Q: What marks this site out is an arginine in a loop of the target, met by a cluster of acidic side chains from a small helical binder. The target is a DUF559 domain-containing protein from Gammaproteobacteria, and the binder is a 94-residue minibinder.
Target sequence: MTKIYNQKRTKSLRSQLRANMTDPERRLWRYLRKNQLGVKVRRQFGIGRYIVDFYCPAKRLVIEVDGDSHYTEEGMAYDQVRDQYMASLGICVMRFTNQQVMQEMEGVVDVIAAELKK
Starting binder sequence: QKEKEEAQRLKEKYIEELAKKIERLKEILKSENPSESLKKRAQGILDLFKLLYQLFEKSDNPKFIKELAEDAQDAIEAYKELIREEEEEKRRRQ

Folding the sequences together gives this model.
Amino acid sequence: MTKIYNQKRTKSLRSQLRANMTDPERRLWRYLRKNQLGVKVRRQFGIGRYIVDFYCPAKRLVIEVDGDSHYTEEGMAYDQVRDQYMASLGICVMRFTNQQVMQEMEGVVDVIAAELKK
Amino acid sequence: QKEKEEAQRLKEKYIEELAKKIERLKEILKSENPSESLKKRAQGILDLFKLLYQLFEKSDNPKFIKELAEDAQDAIEAYKELIREEEEEKRRRQ
């Protein structure tokens, strides 16, 4: 079986990202950690060549706090390929803006909790 | 210059490889035999291959082409797993 998750090629970067989470990521992690929403959520998790902010294996759900602006054609194409790769693995992706996480956390957590109950 | 030549070689390689695998996936999706689960996975990979094919055709940026090649290789691994499962399903029906 080919290993898709947490491949060795991303190990060093995954460790760096966990040590240096952005402020919105740290705030959201406070609500996702320690099975607070009823399921295990991992942070800075490897899927193929990508590292995602948060991943729930039991629900095949990626949760991302999007800090990057991809308004160039190539940047938008990168996002589209990444999303389609996740879709090809049966993985659902939820995205929230930094503003939503910083200013609307209750709503963000509610939407995530609802998705996790499905 | 060397980077552009490598990128062009990768582009030509993956355009050819993706085109072949797209045709194989279309055949699987036209078949009545595969399970609904396998068809959903096949459609997802087909959509990814079509996207990658289009991006390879349009791009002249060597760094972007190199990233596309990594994406294509990951997609091809997912494709190989799908083909193995399709062959297993076929065998079970016989």
């Amino acid at each position: 079986m080919t290993k898709i998750y947490n491949q060795k090629r991303t190990k060093s970067l995954r460790s760096q990202l966990r040590a240096n989470m952005t402020d919105p990521e740290r705030r959201l992690w406070r609500y996702l950690r320690k099975n607070q929403l009823g399921v295990k959520v991992r942070r800075q998790f490897g899927i193929g060549r990508y590292i995602v902010d948060f991943y729930c294996p039991a629900k095949r759900l990626v949760i991302e706090v999007d800090g990057d602006s991809h308004y160039t054609e190539e940047g938008m194409a990168y996002d589209q390929v990444r999303d389609q790769y996740m879709a090809s693995l049966g993985i659902c992706v939820m995205r929230f803006t930094n503003q939503q996480v910083m200013q609307e956390m209750e709503g963000v957590v509610d939407v995530i909790a609802a998705e996790l109950k499905k | 210059q060397k980077e552009k030549e490598e990128a062009q070689r990768l582009k030509e390689k993956y355009i050819e490889e993706l085109a072949k695998k797209i045709e194989r996936l279309k055949e699987i999706l036209k078949s009545e035999n595969p399970s609904e689960s396998l068809k959903k996975r096949a459609q997802g990979i087909l959509d990814l291959f079509k996207l990658l094919y289009q991006l390879f055709e349009k791009s002249d940026n060597p760094k972007f082409i190199k990233e596309l090649a990594e994406d294509a290789q990951d997609a091809i691994e997912a494709y190989k797993e799908l083909i193995r499962e399709e062959e297993e399903e076929k065998r079970r029906r016989q």
How does the starting design hold on?

A: Everything here, structures and outcomes alike, is computed, and nothing has been measured at the bench. In the model, the arginine is target Arg49. Binder Glu70 and Asp71, on the third helix, form salt bridges with it, and Asp74 hydrogen-bonds to its backbone while pairing with target Arg9. The second helix supplies a greasy row, Leu48, Leu51, Leu52 and Leu55, lying along target Ala77, Gln80, Val81, Gln84 and Tyr85. Between the helices, Asn61 hydrogen-bonds to target Glu74, and Phe64 rests on that same residue.

Q: Start with the greasy row. Take a mutant with valine in place of Leu48, which lies against target Gln84 and Tyr85, and leucine in place of Glu77, which only grazes Thr2. How does it compare with the parent, the starting design?

A: It is expected to be a weaker binder, so the parent stays. Val48 still meets Gln84 but loses Tyr85, while Leu77 now sits against Thr2. Valine is shorter than leucine, which probably explains the lost tyrosine contact.

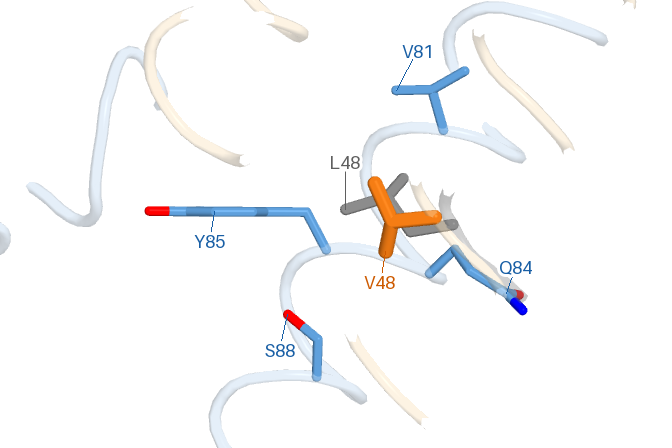
Valine in place of Leu48, with target Val81, Gln84, Tyr85 and Ser88; the old side chain is gray, the new one orange and the target's residues blue. Dashes in these pictures mark polar contacts in a single prediction; some don't hold up in repeat predictions, and the text doesn't count them.

Q: The next mutant puts lysine in place of Leu48 and valine in place of Asp71. That aspartate pairs with Arg49, hydrogen-bonds to target Tyr50 and touches Val81. What happens?

A: The pair is predicted to be strongly deleterious, and the parent is kept. The model no longer places the binder reliably, so there are no new contacts to read. A likely contributor is the lysine, whose charge suits a greasy contact poorly, but the two replacements can't be separated.

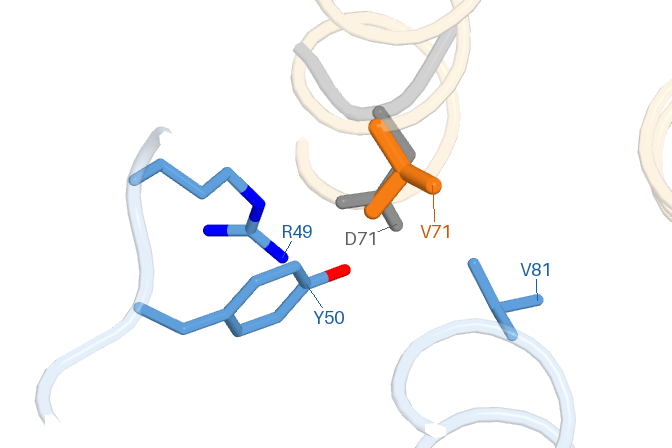
Valine in place of Asp71, laid onto the parent's pose, with target Arg49, Tyr50 and Val81.

Q: Now three replacements: valine in place of Ile45, which grazes target Ser88; asparagine in place of Leu55, which rests on Ala77; and phenylalanine in place of Asn61, the partner of Glu74. Does the parent survive?

A: It does, because this mutant is far inferior by the score. Again no trustworthy placement emerges. Polar asparagine is a poor match for the alanine that Leu55 covers, which may be part of the trouble, though Phe61 also removes a hydrogen-bonding side chain.

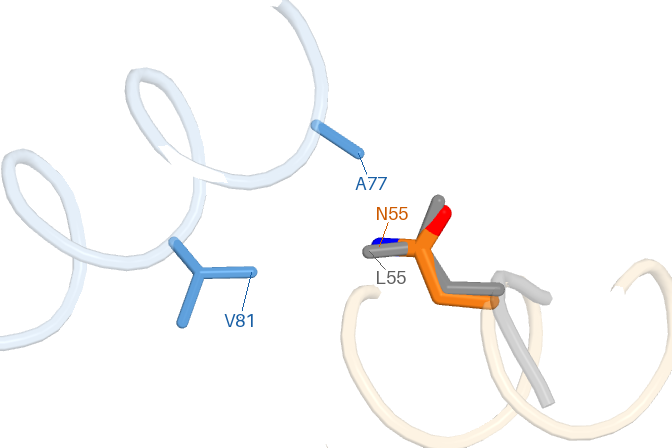
Asparagine in place of Leu55, with target Ala77 and Val81.

Q: A four-part mutant follows: asparagine in place of Asp47, which skims Gln84; alanine in place of Asp71, with its salt bridge to Arg49 and hydrogen bond to Tyr50; glutamate in place of Gln73, which has no steady target contact; and isoleucine in place of Glu81, which skims Met1. What is the verdict?

A: The modelled interaction gets stronger, and this mutant becomes the parent. Ala71 keeps only light contact with Arg49, Tyr50 and Val81, yet Glu70 still pairs with the arginine. Ile81 now rests on target Ile4, a greasy match that may help. Asn47 and Glu73 change little that the contacts reveal, and no single replacement can claim the gain.

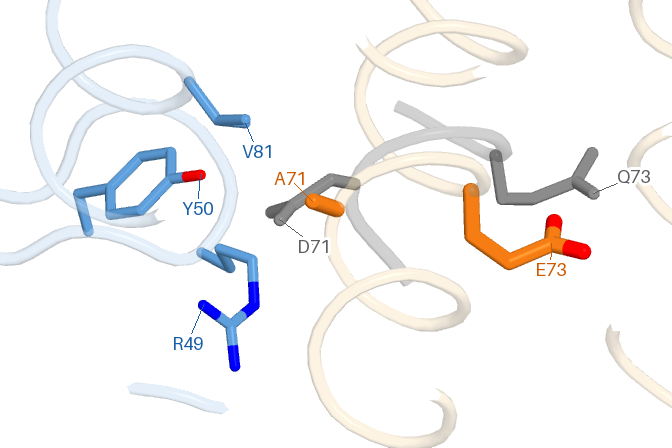
Alanine in place of Asp71 and glutamate in place of Gln73, with target Arg49, Tyr50 and Val81.

Q: On this new parent, try phenylalanine in place of Leu52, which sits on target Val81; methionine in place of Leu55, on Ala77; and alanine in place of Glu67, which lightly touches Tyr78. Is the row that adaptable?

A: Not in this combination: it is expected to be a much weaker binder, and the parent holds. The predicted pose falls apart. Phenylalanine is bulkier than leucine and may not fit against Val81, but that is only an inference from three simultaneous changes.

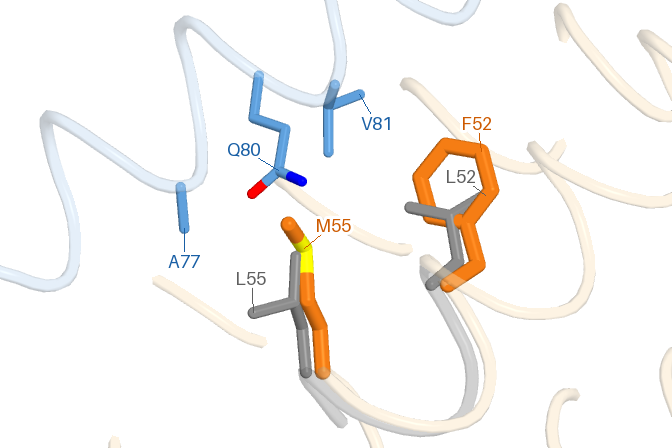
Phenylalanine in place of Leu52 and methionine in place of Leu55, with target Ala77, Gln80 and Val81.

Q: What about tryptophan in place of Leu51, which covers target Gln80, Val81 and Gln84, with serine in place of Glu67, serine in place of Glu70 and tryptophan in place of Glu77? Glu67 grazes Tyr78, Glu70 holds the salt bridge to Arg49, and Glu77 brushes Met1 and Thr2.

A: This mutant is inferior by the score, and the parent remains. Yet contacts are gained: Trp51 adds Ala77, including a hydrogen bond to its backbone, Trp77 lies on Met1 and Thr2 and hydrogen-bonds to the backbone of Thr2, and Phe64 reaches Tyr78. Ser67 still grazes Tyr78, while Ser70 gives up the salt bridge. The contacts alone don't explain the result.

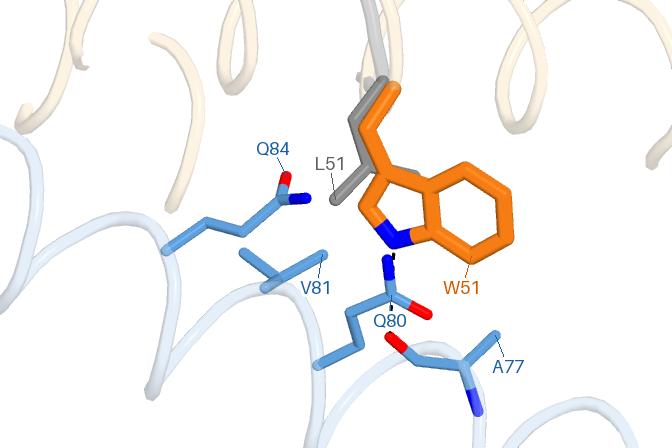
Tryptophan in place of Leu51, with target Ala77, Gln80, Val81 and Gln84.

Q: A gentler swap at the same position: methionine in place of Leu51, along with arginine in place of Glu77. Better, worse or neither?

A: Neither; the mutant is predicted to be neutral, and the parent is retained. Met51 touches the same three target residues as Leu51, as expected from another greasy side chain of similar size. Arg77 rests on Thr2 but brings its positive charge close to target Arg9. Gly44 also gains a backbone hydrogen bond to Gln84.

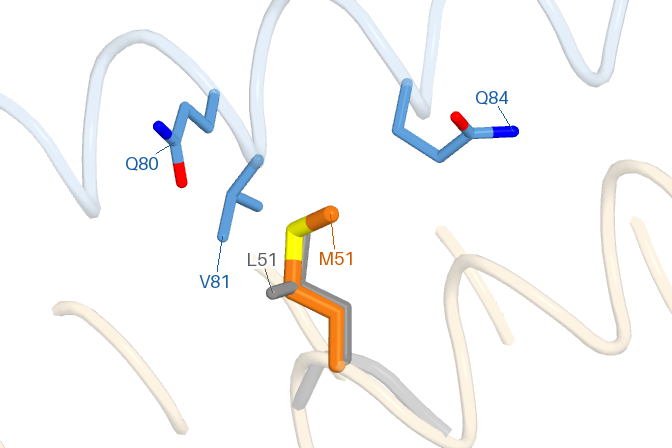
Methionine in place of Leu51, with target Gln80, Val81 and Gln84.

Q: Next come glutamine in place of Leu48, against Gln84 and Tyr85; threonine in place of Leu55, against Ala77; and leucine in place of Phe64, against Glu74. How does the model respond?

A: The modelled interaction gets far weaker, leaving the parent in place. No dependable arrangement of the two chains survives. Two greasy contacts have turned polar, a plausible cause, although the loss of the aromatic ring at 64 can't be excluded.

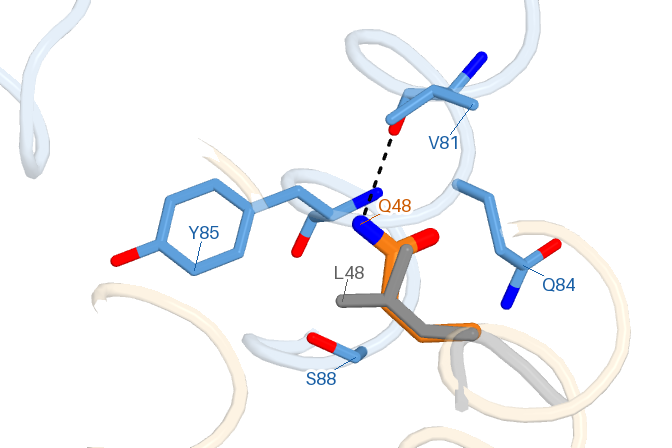
Glutamine in place of Leu48, with target Val81, Gln84, Tyr85 and Ser88.

Q: Suppose tyrosine goes in place of Arg41, which grazes Ser88, glutamine in place of Leu51, and isoleucine in place of Glu70, the salt-bridge partner of Arg49. What then?

A: A large loss: the mutant is predicted to be highly deleterious, and the parent carries on. The pose is too uncertain to interpret. Glutamine's polar end probably sits badly where Leu51 met Val81, though the other two replacements may contribute.

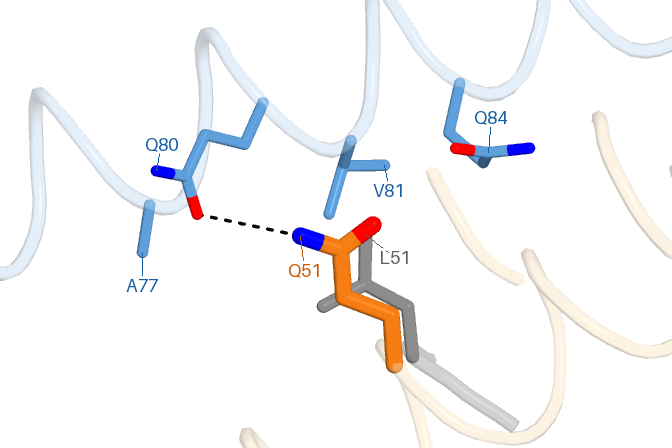
Glutamine in place of Leu51, with target Ala77, Gln80, Val81 and Gln84.

Q: Another mutant has isoleucine in place of Leu51, lysine in place of Leu55, and aspartate in place of Ala71, which restores the starting residue beside Arg49 and Tyr50. Does it help?

A: No, it is far inferior by the score, and the parent is unchanged. The model can't settle on a binding position. Lysine's charge against Ala77 is the likeliest problem, but the set doesn't isolate it.

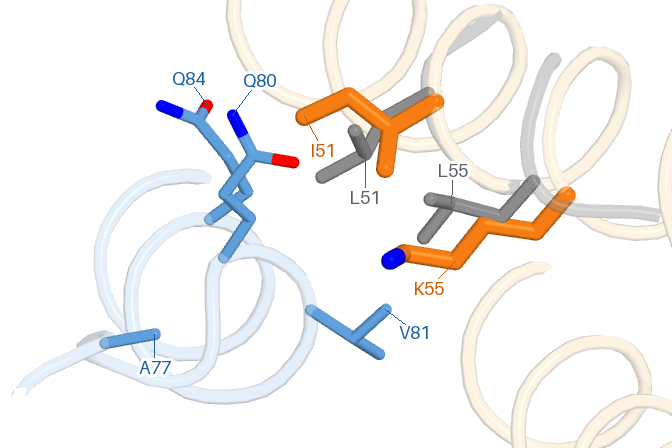
Isoleucine in place of Leu51 and lysine in place of Leu55, with target Ala77, Gln80, Val81 and Gln84.

Q: Then consider valine in place of Leu51, glutamate in place of Ala71, isoleucine in place of Glu77 and valine in place of Ile81, the residue on Ile4. Does an acid at 71 pay off here?

A: Not in this company. The mutant is expected to be a weaker binder, and the parent stands. Glu71 does pair with Arg49 and hydrogen-bond to Tyr50, and Ile77 rests on Thr2. But Val51 keeps only Gln80, and Val81 meets Thr2 instead of Ile4. The shorter side chain at 51 may cost more than the acid returns.

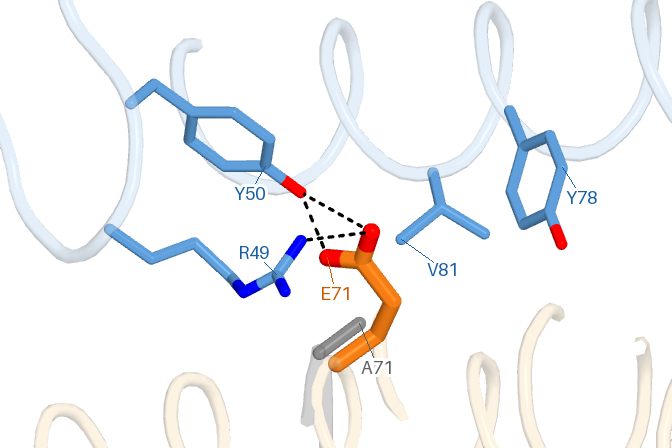
Glutamate in place of Ala71, with target Arg49, Tyr50, Tyr78 and Val81.

Q: What if bulk goes where the binder is smallest: tyrosine in place of Gly44, which grazes Ser88, and tryptophan in place of Ala75, which grazes Tyr85?

A: The pair is predicted to be severely deleterious, so the parent is kept. Confidence in the placement is lost. Large rings probably can't be accommodated where such small residues sit, though which of the two does the harm is unknown.

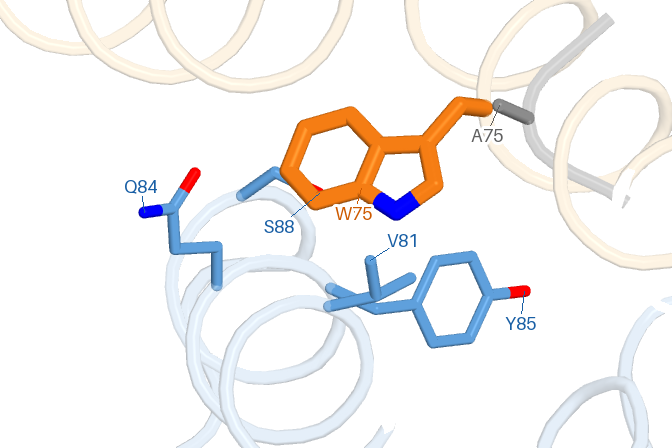
Tryptophan in place of Ala75, with target Val81, Gln84, Tyr85 and Ser88.

Q: Now the acids of the third helix. Lysine goes in place of Glu67, which skims Tyr78, and glycine in place of Glu70, which holds the salt bridge to Arg49. What does the model say?

A: This mutant is superior by the score and becomes the parent. Lys67 now lies against Tyr78, and Gly70 replaces the salt bridge with a backbone hydrogen bond to Arg49. Leu48 also gains Val81, and Phe64 gains Tyr78. Lysine's long chain probably suits the tyrosine ring, but the two replacements share the credit.

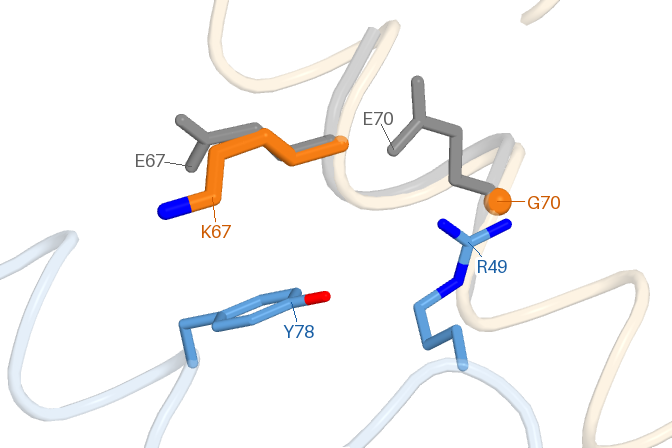
Lysine in place of Glu67 and glycine in place of Glu70, with target Arg49 and Tyr78.

Q: From this parent, make four replacements: alanine for Ile45, near Ser88; arginine for Lys67, on Tyr78; histidine for Asp74; and valine for Ile81, on Ile4. Asp74 now forms salt bridges with both Arg9 and Arg49, hydrogen-bonds to the backbone of Arg49, and touches Gly48 and Tyr85. Is histidine a fair substitute?

A: The set is predicted to be deleterious, and the parent is not replaced. His74 hydrogen-bonds to Arg49 and touches Tyr50 and Tyr85, but both salt bridges go. Gly70 loses its hydrogen bond and Phe64 its hold on Tyr78, while Glu77 picks up Gln7 and Arg9. Arg67 stays on Tyr78, Ala45 still grazes Ser88, and Val81 touches Thr2 and Ile4. A negative charge probably suits the two arginines better than histidine does.

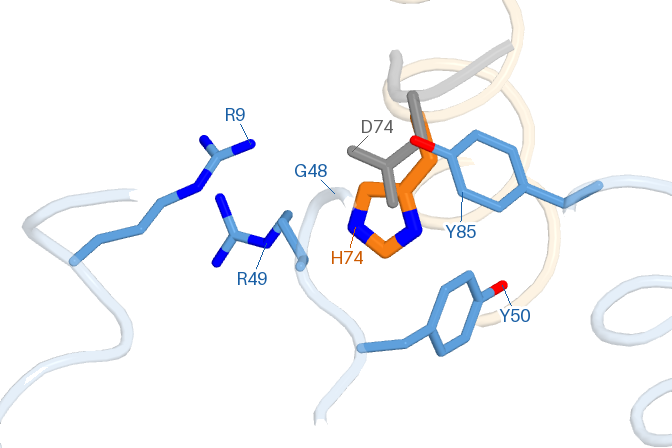
Histidine in place of Asp74, with target Arg9, Gly48, Arg49, Tyr50 and Tyr85.

Q: Next, alanine in place of Gly44 and valine in place of Ile45, both of which graze Ser88, plus aspartate in place of Glu77, which touches and hydrogen-bonds to Thr2. Where does that lead?

A: The modelled interaction gets stronger, and this mutant is the new parent. Ala44 rests on target Ala87 and Ser88, and Val45 settles on Ser88. Asp77 still touches Thr2 but without the hydrogen bond. The small side chains at 44 and 45 may fill space beside the target helix, though the three replacements were only judged together.

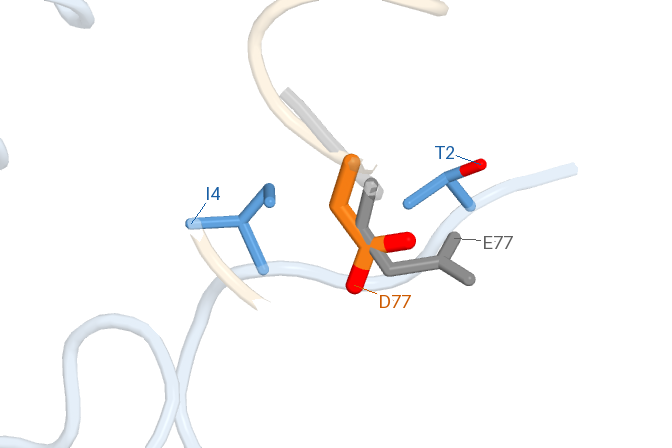
Aspartate in place of Glu77, with target Thr2 and Ile4.

Q: And phenylalanine in place of Lys67, on Tyr78, with histidine in place of Asp77, on Thr2, and threonine in place of Lys80, which skims Thr2?

A: This one is expected to be a weaker binder, and the parent is kept. Phe67 covers Tyr78 and Val81, His77 reaches Met1, Thr2 and Ile4 and hydrogen-bonds to the backbone of Thr2, Thr80 skims Met1, and Phe64 gains Ala77. Against that, Asp74 loses Gly48 and its hydrogen bond to the backbone of Arg49, which may outweigh the gains.

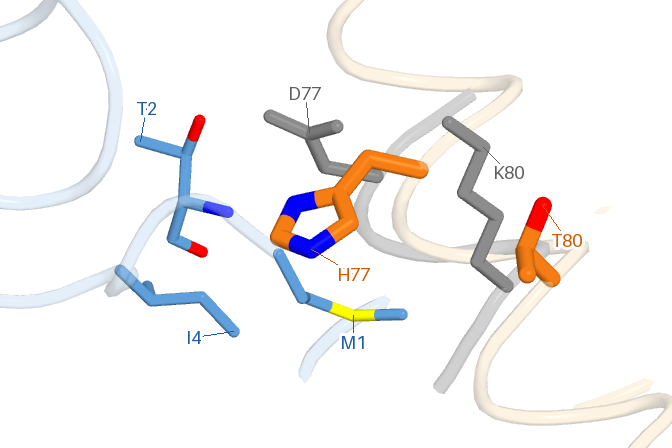
Histidine in place of Asp77 and threonine in place of Lys80, with target Met1, Thr2 and Ile4.

Q: Which design finishes best?

A: The last parent, carrying Ala44, Val45 and Asp77 on top of the earlier accepted replacements: Asn47, Lys67, Gly70, Ala71, Glu73 and Ile81. It is predicted to be a far stronger binder than the starting design, with a confident interface.
Final binder sequence: QKEKEEAQRLKEKYIEELAKKIERLKEILKSENPSESLKKRAQAVLNLFKLLYQLFEKSDNPKFIKKLAGAAEDAIDAYKILIREEEEEKRRRQ

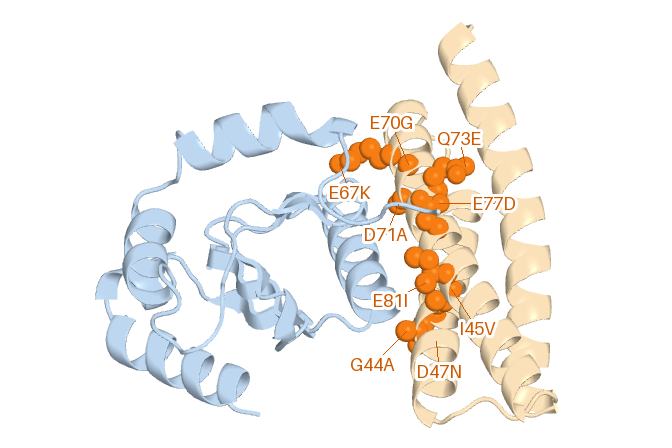
The whole final complex, target pale blue and binder pale orange, with the side chains that differ from the start as orange spheres.

Q: So what does this target want from a binder?

A: The predictions favor a leucine row on the second helix. Leu48, Leu51, Leu52 and Leu55 cover Ala77, Gln80, Val81, Gln84 and Tyr85, and no mutant that altered them beat its parent. Methionine at 51 came closest, as part of a neutral pair. Polar or charged side chains in this row are best avoided: every mutant with one lost its pose, always alongside other changes. Near Ser88, small side chains look right, with alanine at 44 and valine at 45; tyrosine at 44 appeared only in a failed pair.

Asn61, facing Glu74, and Phe64, on Glu74 and Tyr78, look worth keeping, though each was replaced only once and in company. On the third helix, the predictions favor a long lysine at 67 against Tyr78, isoleucine at 81 on Ile4, and an acid at 74 for Arg49. More acid around that arginine isn't clearly better: alanine at 71 and glycine at 70 both came in with improved sets. At 77, a short acid beside Thr2 belongs to the best design, while larger replacements there never came with a gain. Finally, extra contacts are no guarantee, since several mutants gained them and still ranked lower.